The target was 6-carboxy-5,6,7,8-tetrahydropterin synthase from Anaerosporobacter.

Target sequence: MKQDYDFIGKEVYMTKRFSFSAAHQLSGSTRHNDQLHGHNYTVSVTVKGFLNKDGFLIDFDKFESLLYTHVFFKLDHSVLNDHLEPLNPTVEVLTLYLYNEIETCLRICECTENLKIAEITVYETDSFSATIK

Starting antibody Fv, numbered sequentially along each chain: VH: QVQLVQSGAEVKKPGASVKVSCKASGYISSNDLFSWVRQAPGQGLEWMGWILYGNGETNYAQKLQGRVTMTTDTSTSTAYMELRSLRSDDTAVYYCARSDKAKGLYLDLWGRGTLVTVSS VL: DIQMTQSPSSVSASVGDRVTITCRASQGIFSFLAWYQQKPGKAPKLLIYAASKLQSGVPSRFSGSGSGTDFTLTISSLQPEDFATYYCQQYFTILLTFGGGTKVEIK

The structures and binding effects described here, however plausible, were computed and not measured.

The first round made the change light F32S in CDR-L1, and the variant underperformed in silico against the starting design, which remained the baseline. Light Phe32 had rested against Leu66 and His70 on a target helix. Serine is too small and polar to cover that surface as a phenyl ring can, a likely cause of the loss, although the variant could not be placed reliably on the target.

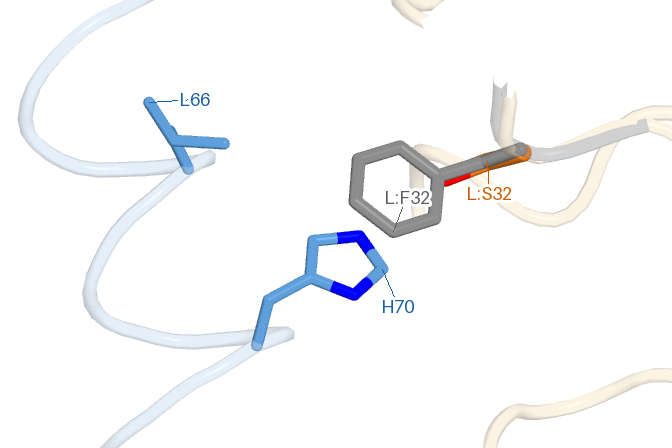
Light F32S is laid onto the earlier design's pose, with the old side chain in gray, the new one in orange and target Leu66 and His70 in blue. Only one of the repeated predictions is pictured each time, with dashes for its possible hydrogen bonds; the text counts only contacts that most of the models share.

Round two combined heavy L33V in CDR-H1 with heavy K101Y in CDR-H3, and computed binding went down sharply. Heavy Leu33 had lain against target Phe73. Heavy Lys101 had contacted target Phe73 and Lys74 while hydrogen bonding to the backbone of Phe73 and Asp76. No dependable pose emerged for the variant. A shorter hydrophobic side chain, the exchange of a flexible cation for a bulky ring, or both could have been responsible.

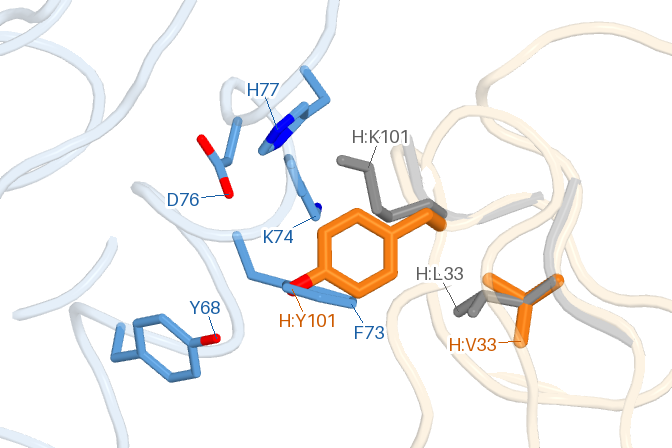
Heavy K101Y and L33V are overlaid on the earlier pose near target Tyr68, Phe73, Lys74, Asp76 and His77.

Heavy K101R, tried alone in round three, was predicted to improve binding and entered the baseline. Arginine preserved the lysine's contacts and added a hydrogen bond to the backbone of target His77. Its broad guanidinium group can donate to several carbonyls at once, which probably suited this spot where a target helix gave way to a loop. The added bond came and went in later models, so it may not have been the whole explanation.

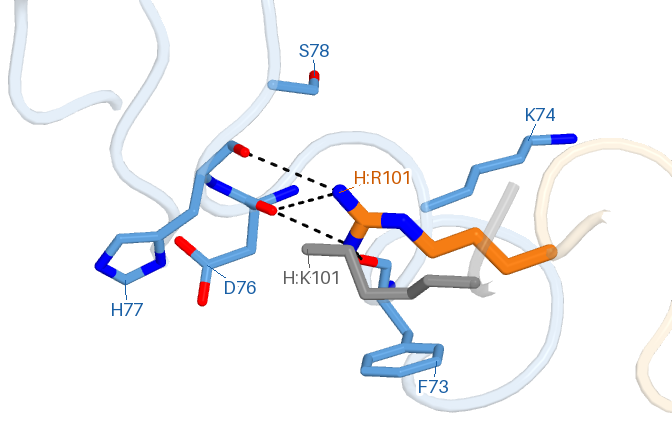
Heavy K101R is shown with target Phe73, Lys74, Asp76, His77 and Ser78.

Round four introduced heavy N55H in CDR-H2 and heavy A102E in CDR-H3. The pair outperformed the baseline in silico, and both were carried forward. Heavy Asn55 had only grazed target His77 in the preceding model, whereas histidine lay against it and formed a hydrogen bond. Heavy Ala102 had scarcely reached target Lys74 and His83, whereas the longer glutamate hydrogen bonded to His83. Either contact could have helped, and the credit could not be divided.

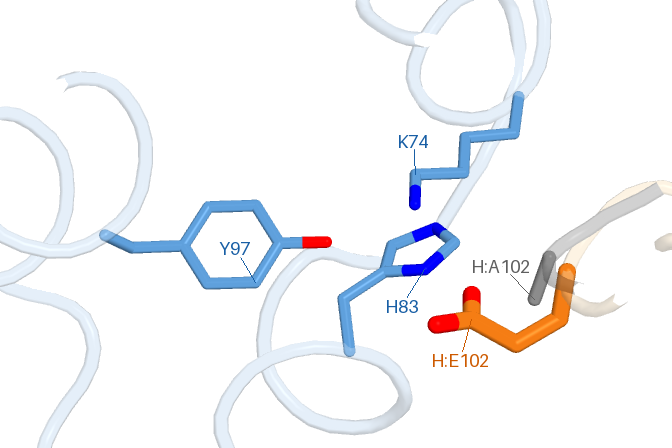
Heavy A102E appears beside target Lys74, His83 and Tyr97.

With light F30H in CDR-L1 and light T93I in CDR-L3, round five was expected to reduce affinity greatly, and neither change was kept. Light Phe30 had spanned target Lys62, Leu66 and Cys109. Histidine held on to Cys109 and hydrogen bonded to its backbone, but lost the other two. Light residue 93 merely brushed target Thr69 in either form, so suspicion fell on the lost phenyl packing, though this round did not isolate it.

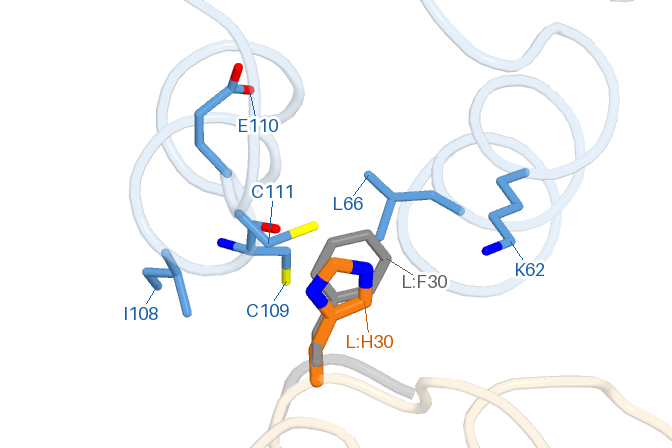
Light F30H is drawn with target Lys62, Leu66 and the stretch from Ile108 to Cys111.

Round six tried light I94V in CDR-L3. Computed binding stayed about level, and the baseline kept its isoleucine. Valine, shorter by one carbon, gave up contact with target Tyr68 but still met Thr69 and Phe73. A branched hydrophobic side chain against those two residues appeared to be sufficient.

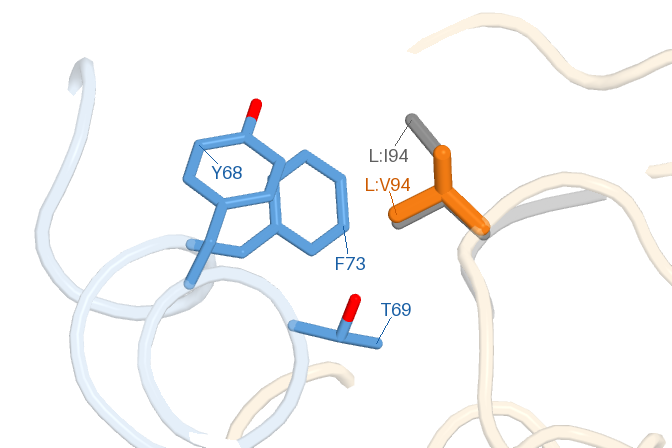
Light I94V is shown beside target Tyr68, Thr69 and Phe73.

Light F30L and light F32S came together in round seven and were predicted to impair binding severely. The two baseline rings had shared target Leu66, with light Phe30 extending to Lys62 and Cys109 and light Phe32 to His70. The variant's pose was too uncertain to assign contacts. The serine had already been unfavorable alone, and the leucine may have added to the damage, although the baselines differed.

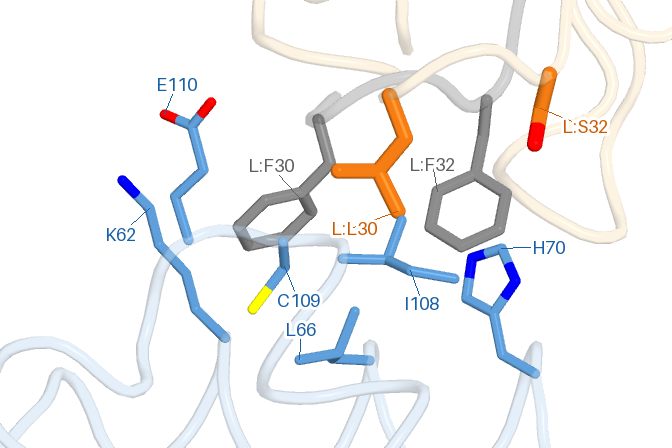
Light F30L and F32S appear with target Lys62, Leu66, His70, Ile108 and Cys109.

Round eight paired heavy N31D in CDR-H1 with the reversion heavy R101K, and the variant underperformed in silico by a wide margin. Heavy residue 31 stayed on the fringe, near target Ser78 and His83, and lysine made the same contacts that arginine had in this baseline. The contacts therefore did not explain the drop. Round three suggested that losing arginine contributed, but the aspartate's share was unknown.

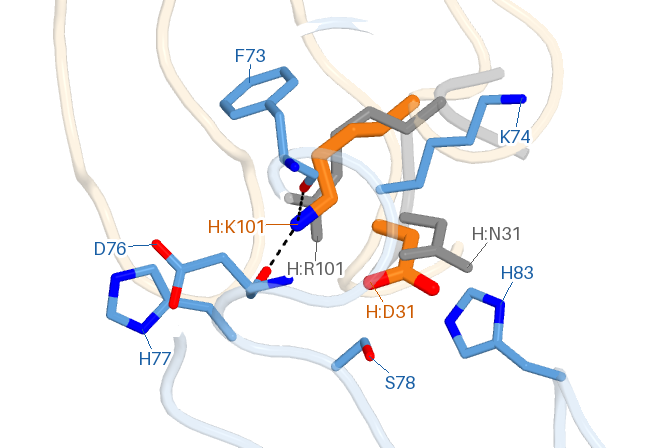
Heavy R101K and N31D are drawn among target Phe73, Lys74, Asp76, His77, Ser78 and His83.

In round nine, light Y91N in CDR-L3 sent computed binding steeply down. The hydrogen bond from this residue's backbone to target His70 survived, and heavy Asn31 even gained contact with target Ser78. Nothing in those contacts accounted for the result. The tyrosine ring may have supported the antibody's own loops in a way that asparagine could not.

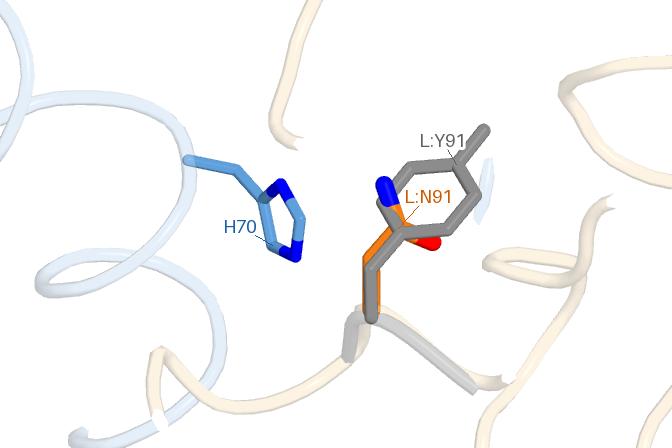
Light Y91N is shown next to target His70.

Heavy H55R, the change in round ten, was expected to reduce affinity, so histidine stayed. Arginine still leaned on target His77 but no longer hydrogen bonded to it, and a new bond from heavy Arg101 to the backbone of target Lys74 apparently did not compensate. The compact imidazole probably placed its polar atoms better than the long, charged side chain did.

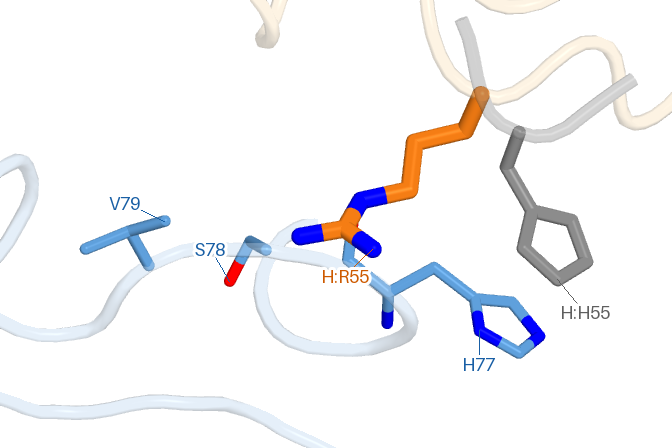
Heavy H55R appears with target His77, Ser78 and Val79.

Round eleven made light F92P in CDR-L3, which was predicted to impair binding greatly. Light Phe92 had covered target Ser65 and Leu66. Proline retained the backbone hydrogen bond to target His70 but lost that packing, while heavy Arg101 regained its bond to the backbone of target His77. The missing ring was a likely cause, and proline's restricted backbone may also have strained the loop.

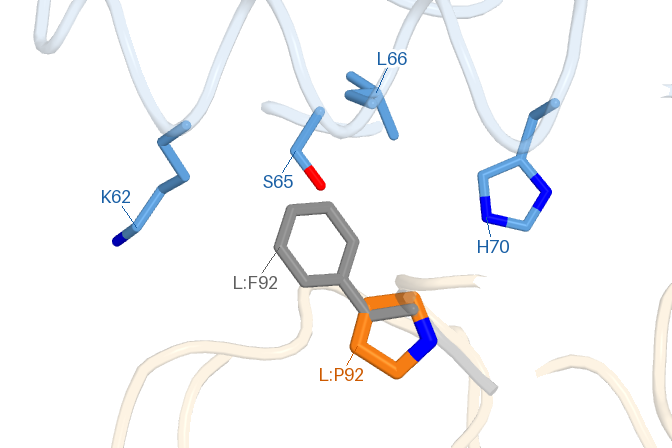
Light F92P is drawn beside target Lys62, Ser65, Leu66 and His70.

After heavy N31A in round twelve, computed binding went down. The asparagine had made only glancing contact with target Lys74, Ser78 and His83, and alanine made none that persisted. A neutral amide may have offered loose polar interactions at this edge, though such faint contacts were thin evidence for a mechanism.

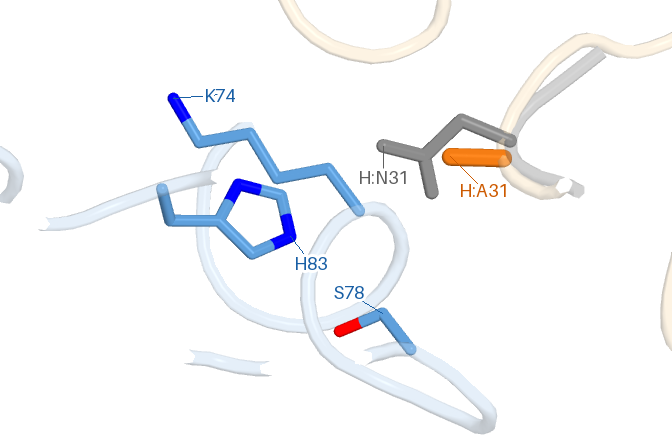
Heavy N31A is shown near target Lys74, Ser78 and His83.

Round thirteen tested light Y91T, which underperformed the baseline in silico. Threonine lost the backbone hydrogen bond to target His70 and only skimmed that residue. Yet asparagine had kept the bond and fared worse still, so the bond could not explain both results. Both variants lacked the tyrosine ring, which again suggested a structural role for it.

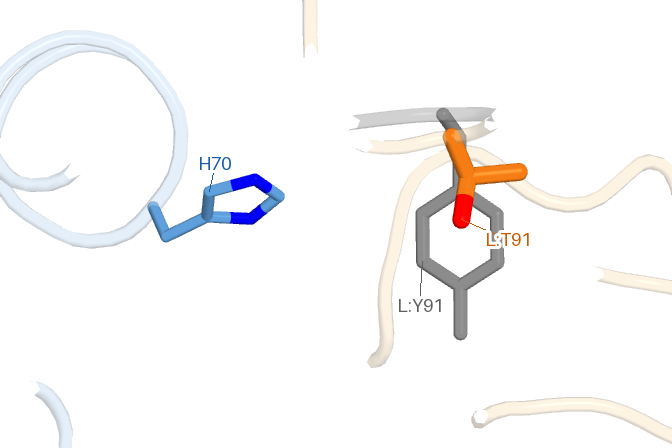
Light Y91T appears alongside target His70.

Light F30N followed in round fourteen and was expected to reduce affinity substantially. Asparagine kept contact with target Cys109 but, like histidine before it, lost Lys62 and Leu66. Its neighbors loosened too: light Phe32 left target Leu66, light Tyr91 lost its bond to target His70, and light Phe92 left target Ser65. Although heavy Arg101 again bonded to the backbone of target His77, the pattern suggested that light Phe30 had helped seat both light-chain loops on the helix.

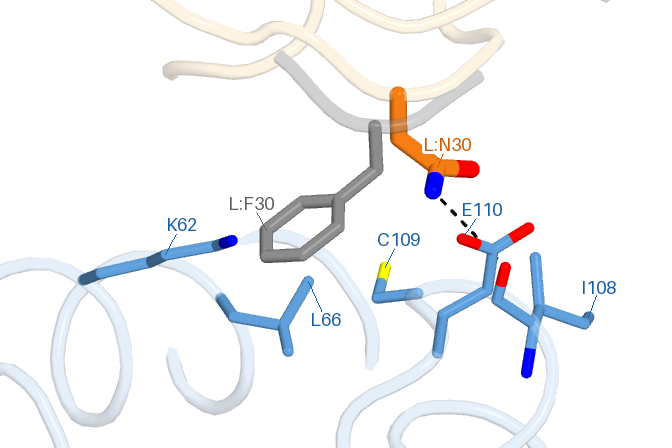
Light F30N is drawn with target Lys62, Leu66, Ile108, Cys109 and Glu110.

Round fifteen made light S31M in CDR-L1, a change that was expected to enhance affinity and joined the baseline. The serine, lying between light Phe30 and Phe32, had made no lasting contact with the target. Methionine reached target Ile108 and Cys109. Its long, flexible, nonpolar side chain probably enlarged the hydrophobic patch already covered by the flanking rings.

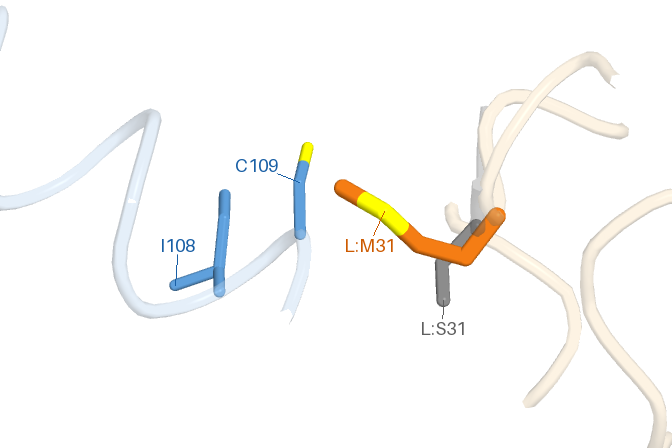
Light S31M is shown beside target Ile108 and Cys109.

Heavy E102D left computed binding essentially unchanged in round sixteen, and glutamate was retained. In this baseline, heavy Glu102 formed a salt bridge with target Lys74 as well as its hydrogen bond to His83. The shorter aspartate hardly reached either. Those particular bonds thus seemed dispensable, perhaps because a nearby negative charge sufficed or because the position contributed little.

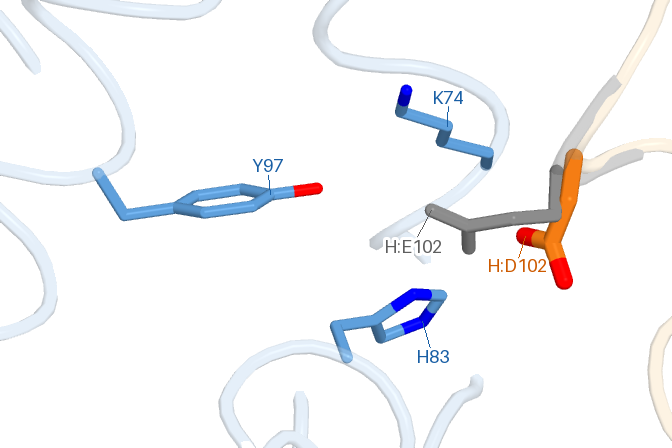
Heavy E102D appears with target Lys74, His83 and Tyr97.

Round seventeen placed heavy L105K in CDR-H3, and the variant underperformed heavily in silico. Leucine had pressed against target Phe73, whereas lysine made only marginal contact with it, Thr69 and His70. Light Tyr91 also lost its bond to target His70, and light Ile94 its contact with target Thr69. A charged group is costly to bury, and here it probably unsettled the nonpolar region where both antibody chains met the target.

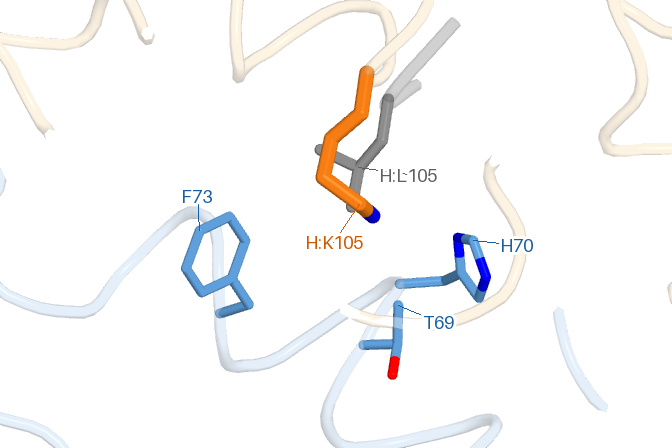
Heavy L105K is drawn near target Thr69, His70 and Phe73.

The best design was the baseline established in round fifteen, carrying heavy N55H, K101R and A102E together with light S31M. It far outperformed the starting design in silico, and its interface was modelled with confidence.

Final design: VH: QVQLVQSGAEVKKPGASVKVSCKASGYISSNDLFSWVRQAPGQGLEWMGWILYGHGETNYAQKLQGRVTMTTDTSTSTAYMELRSLRSDDTAVYYCARSDREKGLYLDLWGRGTLVTVSS VL: DIQMTQSPSSVSASVGDRVTITCRASQGIFMFLAWYQQKPGKAPKLLIYAASKLQSGVPSRFSGSGSGTDFTLTISSLQPEDFATYYCQQYFTILLTFGGGTKVEIK

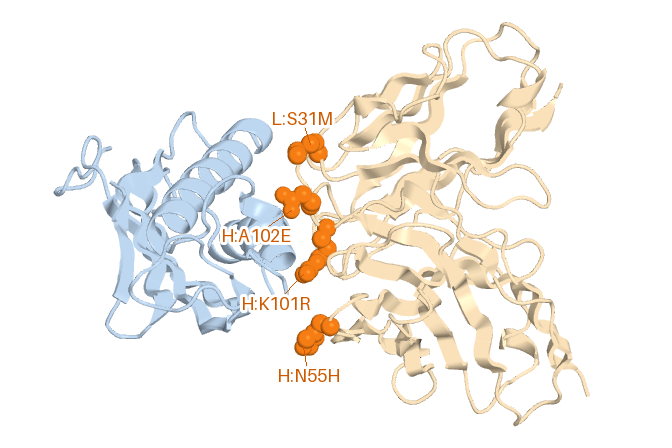
The whole final complex is shown with the target in pale blue, the binder in pale orange and the side chains that differ from the start as orange spheres.

Overall, the predictions favored a binder that covered two neighboring nonpolar patches. Around target Leu66 and Cys109, they favored phenylalanines at light 30, 32 and 92, with methionine at light 31 extending the cover to target Ile108. Around target Phe73, the best model placed heavy Leu33, Trp50 and Leu105 and light Ile94. Valine served about as well at light 94, while heavy 33 was never varied alone and heavy 50 was never varied at all.

At the polar edge, from target Lys74 to His83, the predictions preferred arginine at heavy 101 to engage the target backbone, histidine at heavy 55 to meet target His77, and asparagine at heavy 31. Either acidic residue was acceptable at heavy 102. They argued against replacing the light-chain phenylalanines with polar residues or proline, putting lysine at heavy 105, and removing light Tyr91, whose side chain appeared to matter even though its modelled bond to the target came from the backbone.